# Reshaping a nanobody against a Burkholderiaceae four-cysteine protein

The target is a four-cysteine protein of the VF_A0006 family from Burkholderiaceae, and the sequence used here may be a single domain of it. Its site combines helical surface with a short, largely hydrophobic loop.

Target sequence: MQPALADGGASYDDCMLLGLRDARNAVASDYIQRSCYALYRNSAMLLPRERAYYECILQNMPGAREQFAIMRINQICSRRGQL

Starting nanobody: QVQLVESGGGSVQAGGSLRLSCAASGNTSSVGRYGWFRQAPGKEREGVAALFKKESTTYYADSVKGRFTVSLDNAKNTVYLQMNSLKPEDTALYYCAAQDDDSFLSPSPGDFDFYWGQGTQVTVSA

This is the structural model for those sequences.
């Protein structure tokens, strides 16, 4: 029996609730969801630099409204994660 | 795509050793990282060890550091988990996982599932 990926542990749920509280844009919400998943459901398979990227997203993406700002935040966070 | 088949599980007394194997087949050239996970009854799945091919780096959960070693035989596409000084709390279903190298490096939304094996049971008696 393979483990289910959508198990939704408590830390993942808390991450999602916090990050999406001020949701204003679906693309930003997708970045937040992916980041919560990586950090709280998939953390064992992350390099330190990849963790830094996702943490940057969670710190800066919540509440983002327009696409240019969202893409710019992602670009900056990608540099911090050395992606 | 990529298939993973675990073997080597079994029953052992505390203090003993086991070696798990995970044979990978299919389009394995794109796989950049392998991991071992475990799930005990009534507990959430947890990561145990990870191996990153390009970085030649391994990581371990604190509960197994110094006792478990993950390694890869590239020629056989087989990942091993050497488990020494086993404790009853290591009892669990152990899963091998693989992930394509760039699937979680890109910020783009998309698939980021692991490839999973079926699992192999490890039981450690006191």
């Amino acid at each position: 029996m393979q483990p289910a990926l959508a198990d939704g542990g408590a830390s993942y749920d808390d991450c999602m609730l916090l990050g999406l509280r001020d949701a204003r844009n679906a693309v930003a919400s997708d970045y937040i969801q992916r980041s919560c998943y990586a950090l709280y459901r998939n953390s064992a398979m992350l390099l330190p630099r990849e963790r830094a990227y996702y943490e940057c997203i969670l710190q800066n993406m919540p509440g983002a409204r327009e696409q240019f700002a969202i893409m710019r935040i992602n670009q900056i966070c990608s540099r911090r994660g050395q992606l | 795509q990529v298939q993973l088949v675990e073997s080597g599980g079994g029953s052992v007394q505390a203090g003993g050793s086991l070696r798990l194997s995970c044979a990978a087949s299919g389009n394995t050239s794109s796989v950049g990282r392998y991991g071992w996970f475990r799930q005990a009854p009534g507990k959430e799945r947890e990561g145990v060890a990870a191996l990153f091919k390009k970085e030649s780096t391994t990581y371990y959960a604190d509960s197994v550091k110094g006792r478990f070693t993950v390694s890869l035989d590239n020629a056989k596409n087989t990942v091993y988990l050497q488990m020494n000084s086993l404790k009853p709390e290591d009892t669990a279903l152990y899963y091998c996982a693989a992930q394509d190298d760039d699937s979680f490096l890109s910020p783009s939304p998309g698939d980021f599932d692991f490839y999973w094996g079926q699992g192999t049971q490890v039981t450690v008696s006191a």

Numbering runs sequentially along each chain and follows no antibody scheme. Nothing here is measured: every structure and outcome is a computed prediction.

At the start, the binder's Arg33, Phe37 and Phe52 gather around Met45 in the target's loop. The binder's Arg33 and Glu55 form salt bridges with target Glu50 and Arg49, respectively, while CDR3 reaches across to target Arg34, Tyr37 and Asn42. Each round modifies the running best.

## Round 1: proline in place of Phe114

The binder with proline in place of Phe114, in CDR3, is predicted to roughly match the running best. Phenylalanine rests against target Asn42 and Met45, whereas the smaller proline only grazes target Tyr37 and Asn42. Binder Gln99 and Asp113 gain hydrogen bonds to target Asn42 and Tyr37, but binder Phe104 loses its backbone bond to target Tyr54. These changes may cancel out, and the starting design stays.

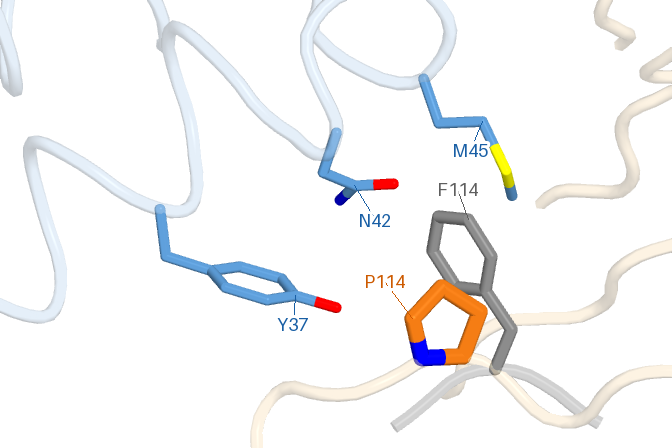
Proline in place of binder Phe114 near target Tyr37, Asn42 and Met45, with the old side chain gray, the new one orange and target residues blue. Only one of the repeated predictions is pictured each time, with dashes for its possible hydrogen bonds; the text follows the consensus of the predictions, so the two can differ.

## Round 2: arginine in place of Ser108, isoleucine in place of Asp113

With arginine in place of Ser108 and isoleucine in place of Asp113, both in CDR3, predicted binding is better. The contacts do not explain why. Binder position 108 only brushes target Arg34 before and after, position 113 has no lasting contact either way, and binder Leu105 loses its packing against target Leu83. Neither substitution can be credited alone, and both are carried forward.

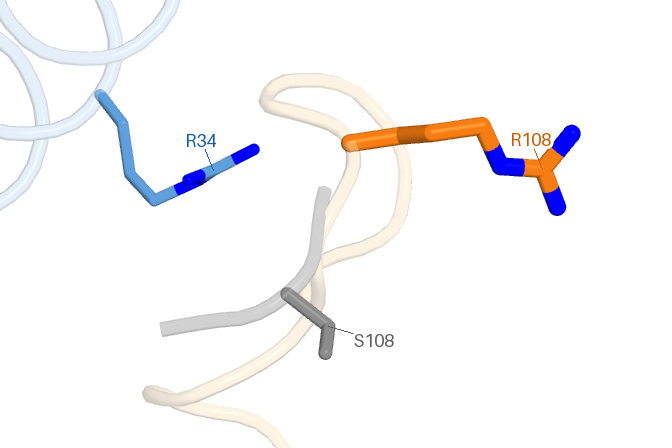
Arginine in place of binder Ser108 near target Arg34, with the old binder laid onto the new pose.

## Round 3: methionine in place of Tyr34, phenylalanine in place of Glu55

Putting methionine in place of Tyr34 (CDR1) and phenylalanine in place of Glu55 (CDR2) greatly destabilizes the modelled complex. No reliable binding arrangement emerges. Binder Tyr34 has little contact with target Met45, but Glu55 lies against target Leu47 and pairs with Arg49. Phenylalanine cannot form that salt bridge, a plausible cost, though either substitution could be responsible. Both are dropped.

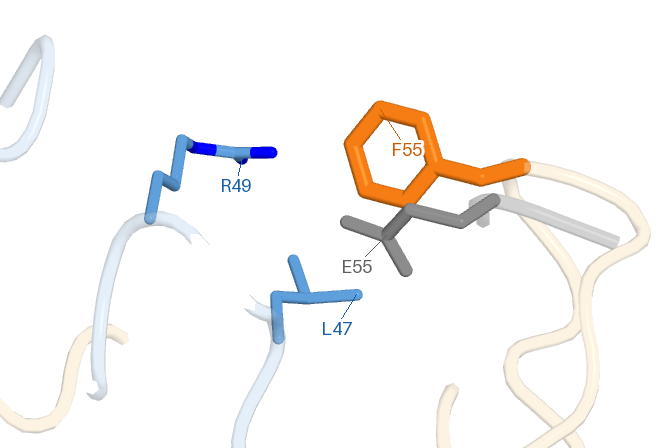
Phenylalanine in place of binder Glu55, with target Leu47 and Arg49.

## Round 4: phenylalanine in place of Tyr34, tyrosine in place of Phe52

The binder with phenylalanine in place of Tyr34 and tyrosine in place of Phe52 is predicted to fall far short of the running best. One ring loses a hydroxyl and the other gains one, yet the binder's placement becomes uncertain. Phe52, in CDR2, covers target Met45, Leu46 and Leu47, where a polar group may fit poorly. The two effects cannot be separated, and neither substitution is kept.

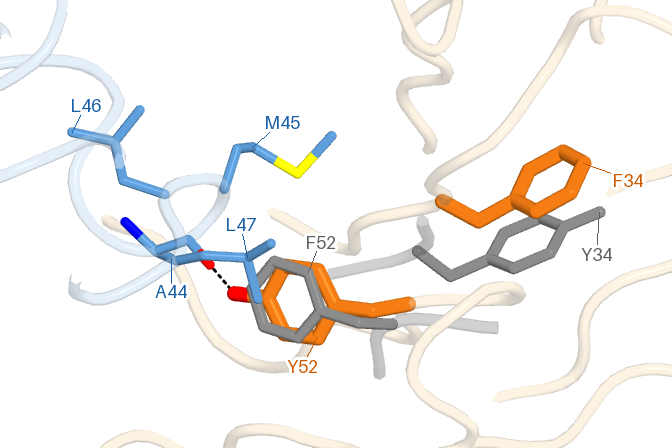
Tyrosine in place of binder Phe52 and phenylalanine in place of Tyr34, beside target Ala44, Met45, Leu46 and Leu47.

## Round 5: methionine in place of Phe112

With methionine in place of Phe112, in CDR3, predicted binding is essentially unaffected. The ring presses against target Arg34 and Tyr37, while methionine makes only glancing contact with target Ala38 and Tyr54. The ring's packing seems dispensable in this design, but replacing it brings no clear gain, so Phe112 stays.

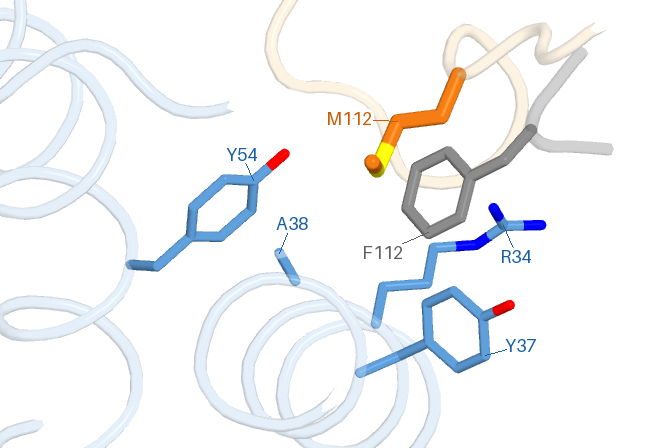
Methionine in place of binder Phe112, among target Arg34, Tyr37, Ala38 and Tyr54.

## Round 6: proline in place of Phe114

Proline in place of Phe114, now alongside binder Arg108 and Ile113, greatly stabilizes the modelled complex. It trades phenylalanine's contacts with target Asn42 and Met45 for packing against Tyr37 and Met45. Binder Gln99 gains a hydrogen bond to target Asn42, binder Ala50 settles against target Met45, and binder Phe112 meets target Gln33. In exchange, binder Glu44 loses a hydrogen bond to the backbone of target Gly9, and binder Pro109 leaves target Asp30.

Proline restricts the backbone and may hold CDR3 in a suitable shape. The contrast with round 1 suggests that this benefit depends on the neighboring residues. Pro114 joins the running best.

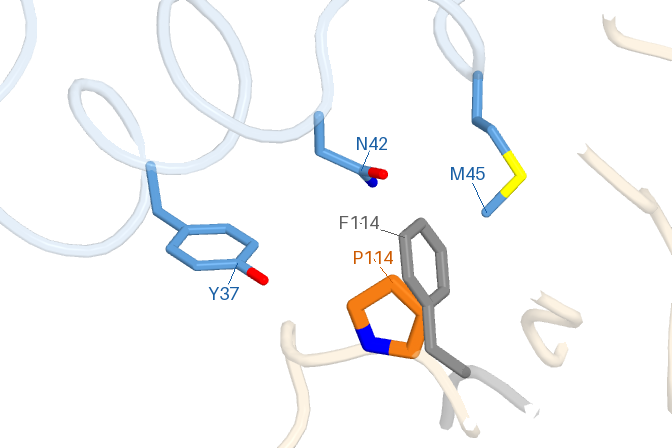
Proline in place of binder Phe114, with target Tyr37, Asn42 and Met45.

## Round 7: proline in place of Gly35

The binder with proline in place of Gly35, in CDR1, is predicted to underperform the running best by a wide margin. Glycine sits just within reach of target Met45, and the variant finds no convincing fit. Proline adds bulk and removes a backbone hydrogen-bond donor, so it may crowd the methionine or distort the binder. Gly35 remains.

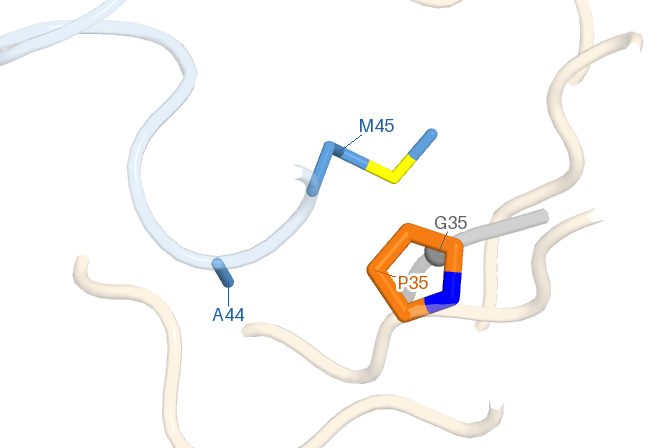
Proline in place of binder Gly35, near target Ala44 and Met45.

## Round 8: threonine in place of Gln99, valine in place of Phe104

With threonine in place of Gln99 and valine in place of Phe104, both in CDR3, predicted binding is far worse. Threonine loses glutamine's hydrogen bond to target Asn42 and scarcely reaches Met45. Valine keeps the ring's contact with target Glu50 but not Tyr54. Binder Pro109 picks up target Arg34, but binder Arg33 and Pro114 stop packing against target Met45, and binder Phe112 leaves target Gln33. Both new side chains may be too short, though their effects are not isolated. Neither is kept.

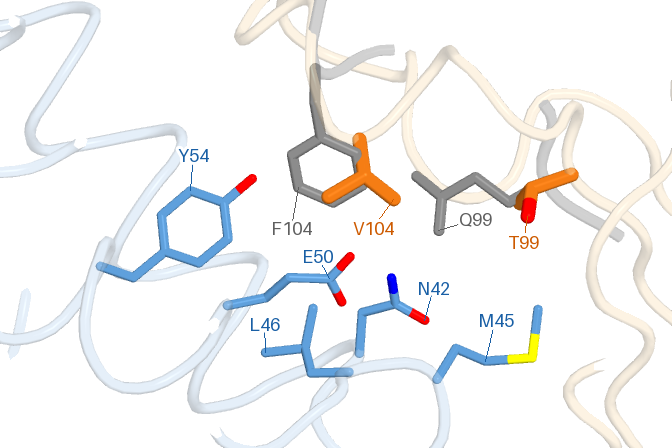
Valine in place of binder Phe104 and threonine in place of Gln99, with target Asn42, Met45, Glu50 and Tyr54.

## Round 9: phenylalanine in place of Tyr59

Phenylalanine in place of Tyr59, in CDR2, destabilizes the modelled complex. Tyrosine lies against target Ala44, whereas phenylalanine only skims target Leu46, Leu47 and Pro48. The hydroxyl may help seat the ring, although no hydrogen bond to the target is evident. Tyr59 stays.

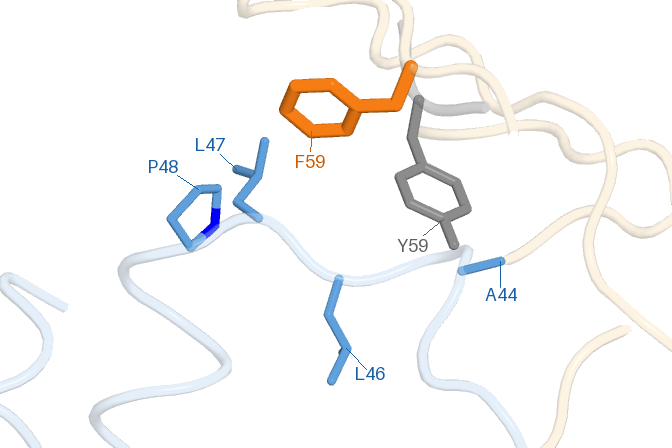
Phenylalanine in place of binder Tyr59, with target Ala44, Leu46, Leu47 and Pro48.

## Round 10: asparagine in place of Tyr34, leucine in place of Gly35

The binder with asparagine in place of Tyr34 and leucine in place of Gly35 is predicted to trail the running best badly. Both original residues lightly touch target Met45, and the variant has no dependable placement. Leucine may fill space the methionine needs, or losing tyrosine may undermine the binder's fold. Both substitutions are discarded.

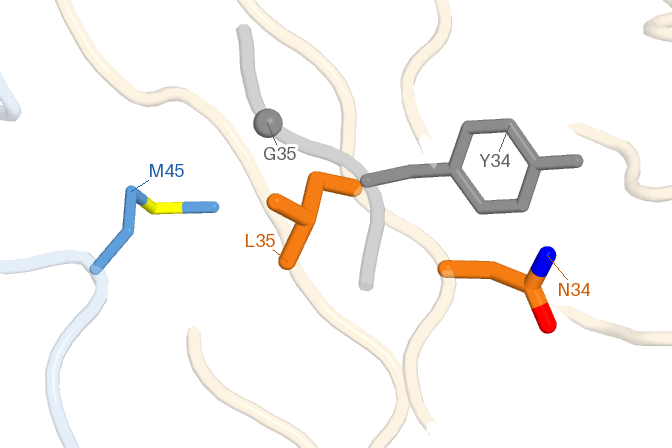
Leucine in place of binder Gly35 and asparagine in place of Tyr34, near target Met45.

## Round 11: serine in place of Pro107

With serine in place of Pro107, in CDR3, predicted binding is about the same. Proline's faint contact with target Arg34 becomes a backbone hydrogen bond. Greater loop flexibility may offset that gain, a reminder that an added bond need not improve a design. Pro107 is retained.

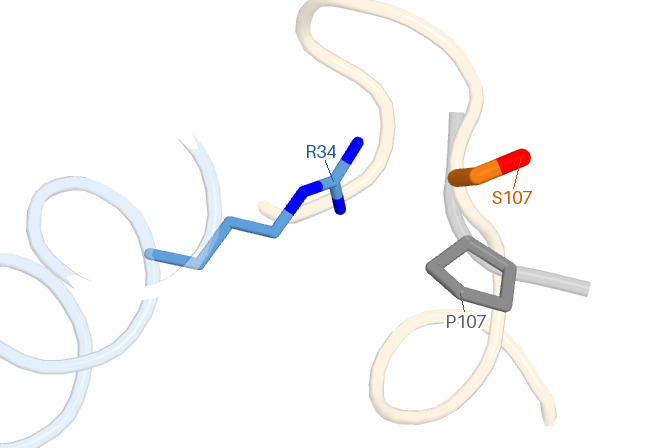
Serine in place of binder Pro107, beside target Arg34.

## Round 12: arginine in place of Phe52

Arginine in place of Phe52 severely destabilizes the modelled complex. The ring's packing against target Met45, Leu46 and Leu47 gives way to an uncertain arrangement. A flexible, charged side chain is probably a poor partner for this nonpolar patch, even with target Glu50 nearby. Phe52 stays.

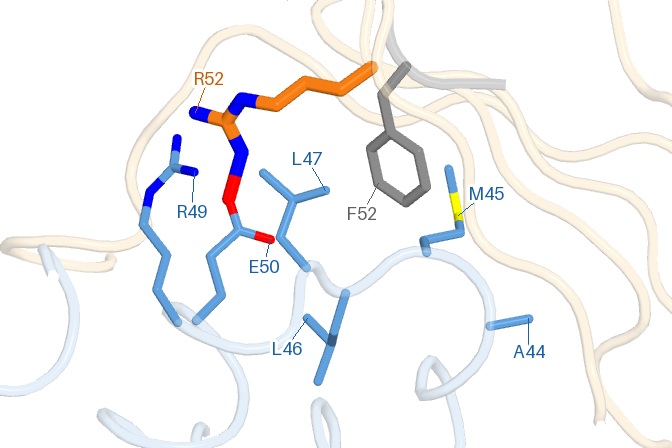
Arginine in place of binder Phe52, with target Met45, Leu46, Leu47, Arg49 and Glu50.

## Round 13: leucine in place of Phe52

The binder with leucine in place of Phe52 is predicted to perform far below the running best. Leucine is hydrophobic too, yet no trustworthy complex emerges. Spanning target Met45, Leu46 and Leu47 therefore seems to take the size and flat shape of phenylalanine, which is kept.

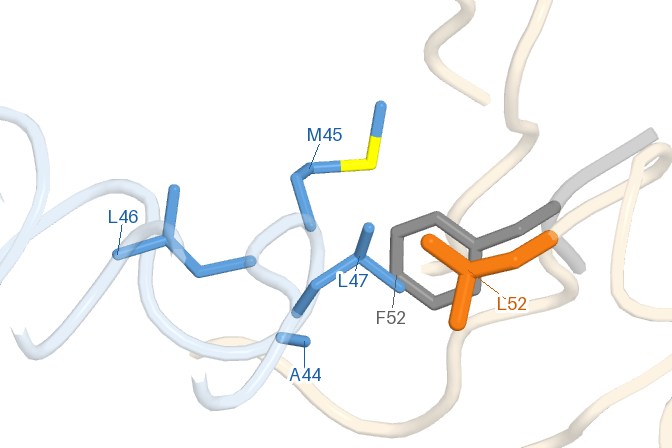
Leucine in place of binder Phe52, with target Ala44, Met45, Leu46 and Leu47.

## Round 14: threonine in place of Pro114

With threonine in place of Pro114, predicted binding is much worse. Proline's packing against target Tyr37 and Met45 disappears, threonine holds no stable contact, and the binder shifts. Binder Gln99 moves against target Met45, while binder Phe112 loses target Gln33. Threonine probably supplies neither the nonpolar surface nor the backbone restraint of proline, so Pro114 remains.

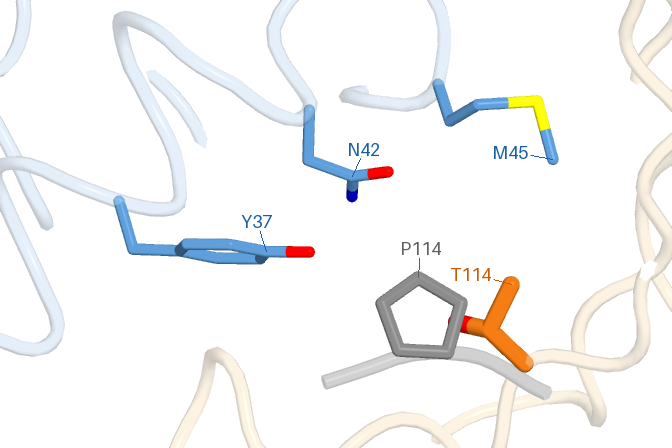
Threonine in place of binder Pro114, with target Tyr37, Asn42 and Met45.

## Round 15: histidine in place of Phe104

Histidine in place of Phe104 leaves the stability of the modelled complex about unchanged. It preserves packing against target Glu50 and Tyr54 and adds Leu83, while binder Pro107 gains a backbone hydrogen bond to target Arg34. A more polar ring apparently serves about as well here, but the running best keeps Phe104.

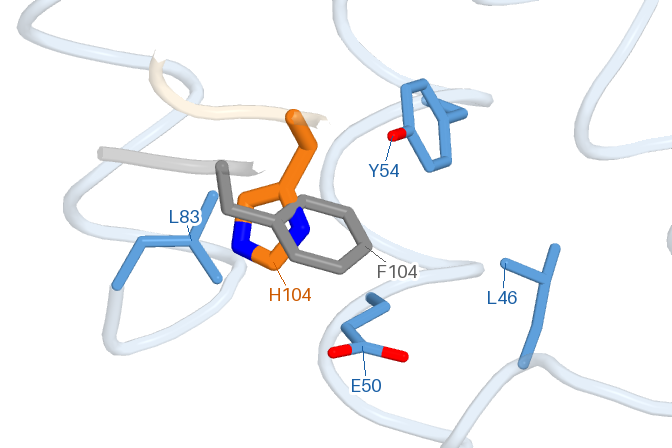
Histidine in place of binder Phe104, with target Leu46, Glu50, Tyr54 and Leu83.

## Round 16: leucine in place of Pro109

The binder with leucine in place of Pro109, in CDR3, is predicted to outbind the running best. Proline has no persistent target contact at this stage, whereas leucine reaches the ring of target Tyr37. Binder Phe104 gains a backbone hydrogen bond to target Arg34, and binder Phe112 exchanges target Gln33 for Ala38 and Asn42. Binder Pro114 lets go of target Met45. The longer hydrophobic side chain probably helps seat CDR3 along the helix, and it is carried forward.

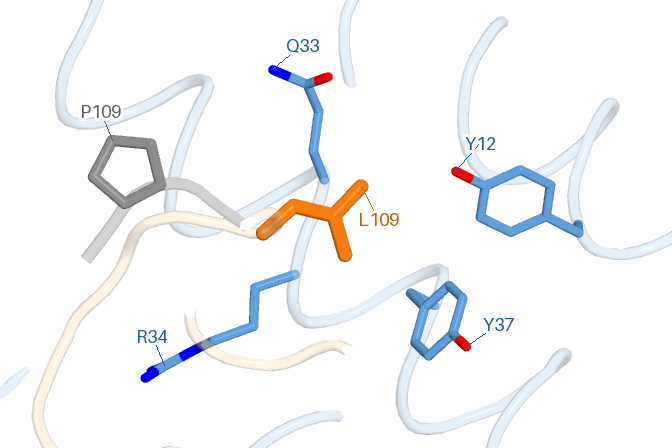
Leucine in place of binder Pro109 near target Gln33, Arg34 and Tyr37, with the old binder laid onto the new pose.

## Round 17: lysine in place of Ala50

With lysine in place of Ala50, in CDR2, predicted binding is far worse. Alanine's methyl group sits against target Met45, and the variant yields no credible arrangement. Lysine likely brings too much length and charge into a tight, nonpolar space. Ala50 stays.

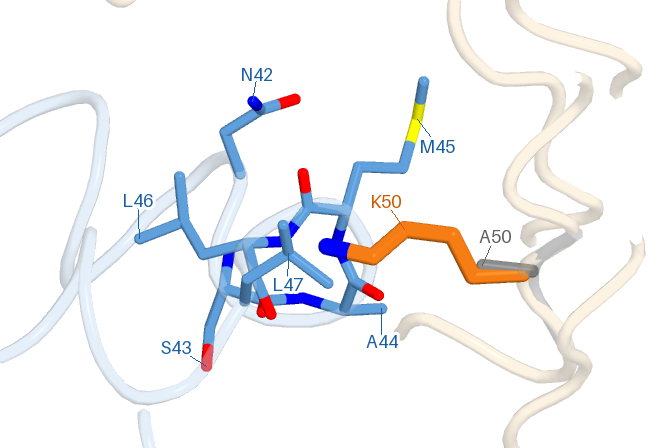
Lysine in place of binder Ala50 near target Ala44, Met45 and Leu46, with the variant laid onto the earlier design's pose.

## Round 18: threonine in place of Pro114

Threonine in place of Pro114, now with Leu109 present, greatly destabilizes the modelled complex. Proline's contact with target Tyr37 vanishes, and threonine forms no lasting replacement. Binder Leu109 also loses that tyrosine, binder Phe104 loses its bond to target Arg34, and binder Gln99 gains packing on target Met45 as binder Ala97 loses it. These scattered changes suggest that proline organizes the wider loop, and it is retained.

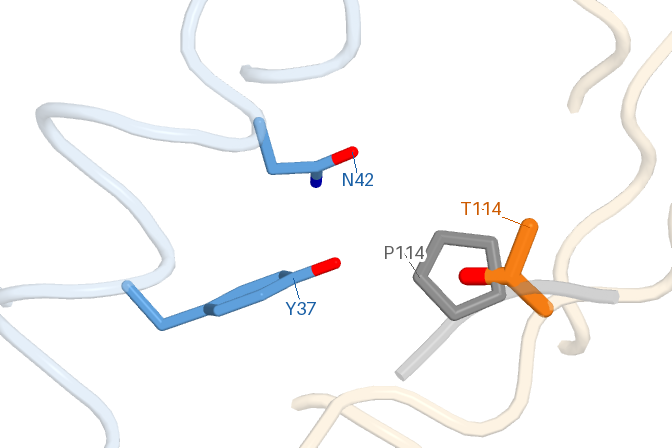
Threonine in place of binder Pro114, with target Tyr37 and Asn42.

## The best design and what the target favors

The overall best comes from round 16. It carries Arg108, Leu109, Ile113 and Pro114, all in CDR3, and is predicted to bind far better than the starting design, with a confidently modelled interface.

Final sequence: QVQLVESGGGSVQAGGSLRLSCAASGNTSSVGRYGWFRQAPGKEREGVAALFKKESTTYYADSVKGRFTVSLDNAKNTVYLQMNSLKPEDTALYYCAAQDDDSFLSPRLGDFIPYWGQGTQVTVSA

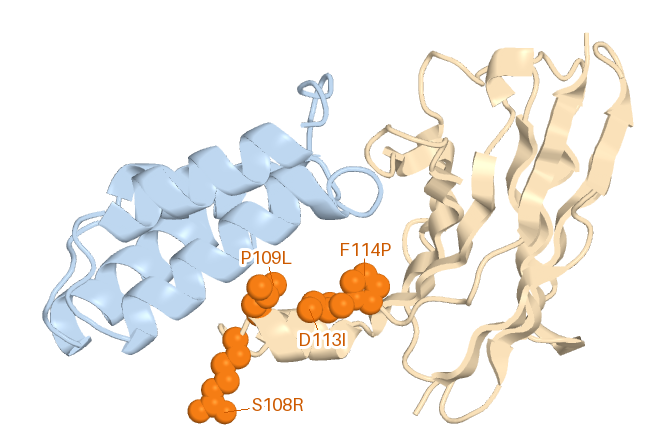
The final complex, with the target pale blue, the binder pale orange and side chains that differ from the start as orange spheres.

The predictions favor a close, mostly nonpolar pocket for target Met45, lined by binder Arg33, Phe37, Ala50, Phe52 and Ala97. They favor phenylalanine at binder position 52, small residues at 35 and 50, and tyrosine at 59 against target Ala44. Every variant that alters binder Tyr34 fares badly, though each also carries another substitution.

Along the helix, the predictions favor hydrophobic side chains around target Tyr37, supplied by binder Leu109, Phe112, Ile113 and Pro114. Proline's advantage appears only with Arg108 and Ile113 present. The best design also keeps polar links from binder Arg33 to target Glu50, binder Glu55 to target Arg49, binder Gln99 to target Asn42, and the CDR3 backbone to target Arg34.

Histidine at binder position 104, serine at 107 and methionine at 112 are tolerated in the designs where they are tried. The predictions argue against adding bulk or charge beside target Met45, replacing the ring of binder Phe52, or exchanging binder Pro114 for threonine.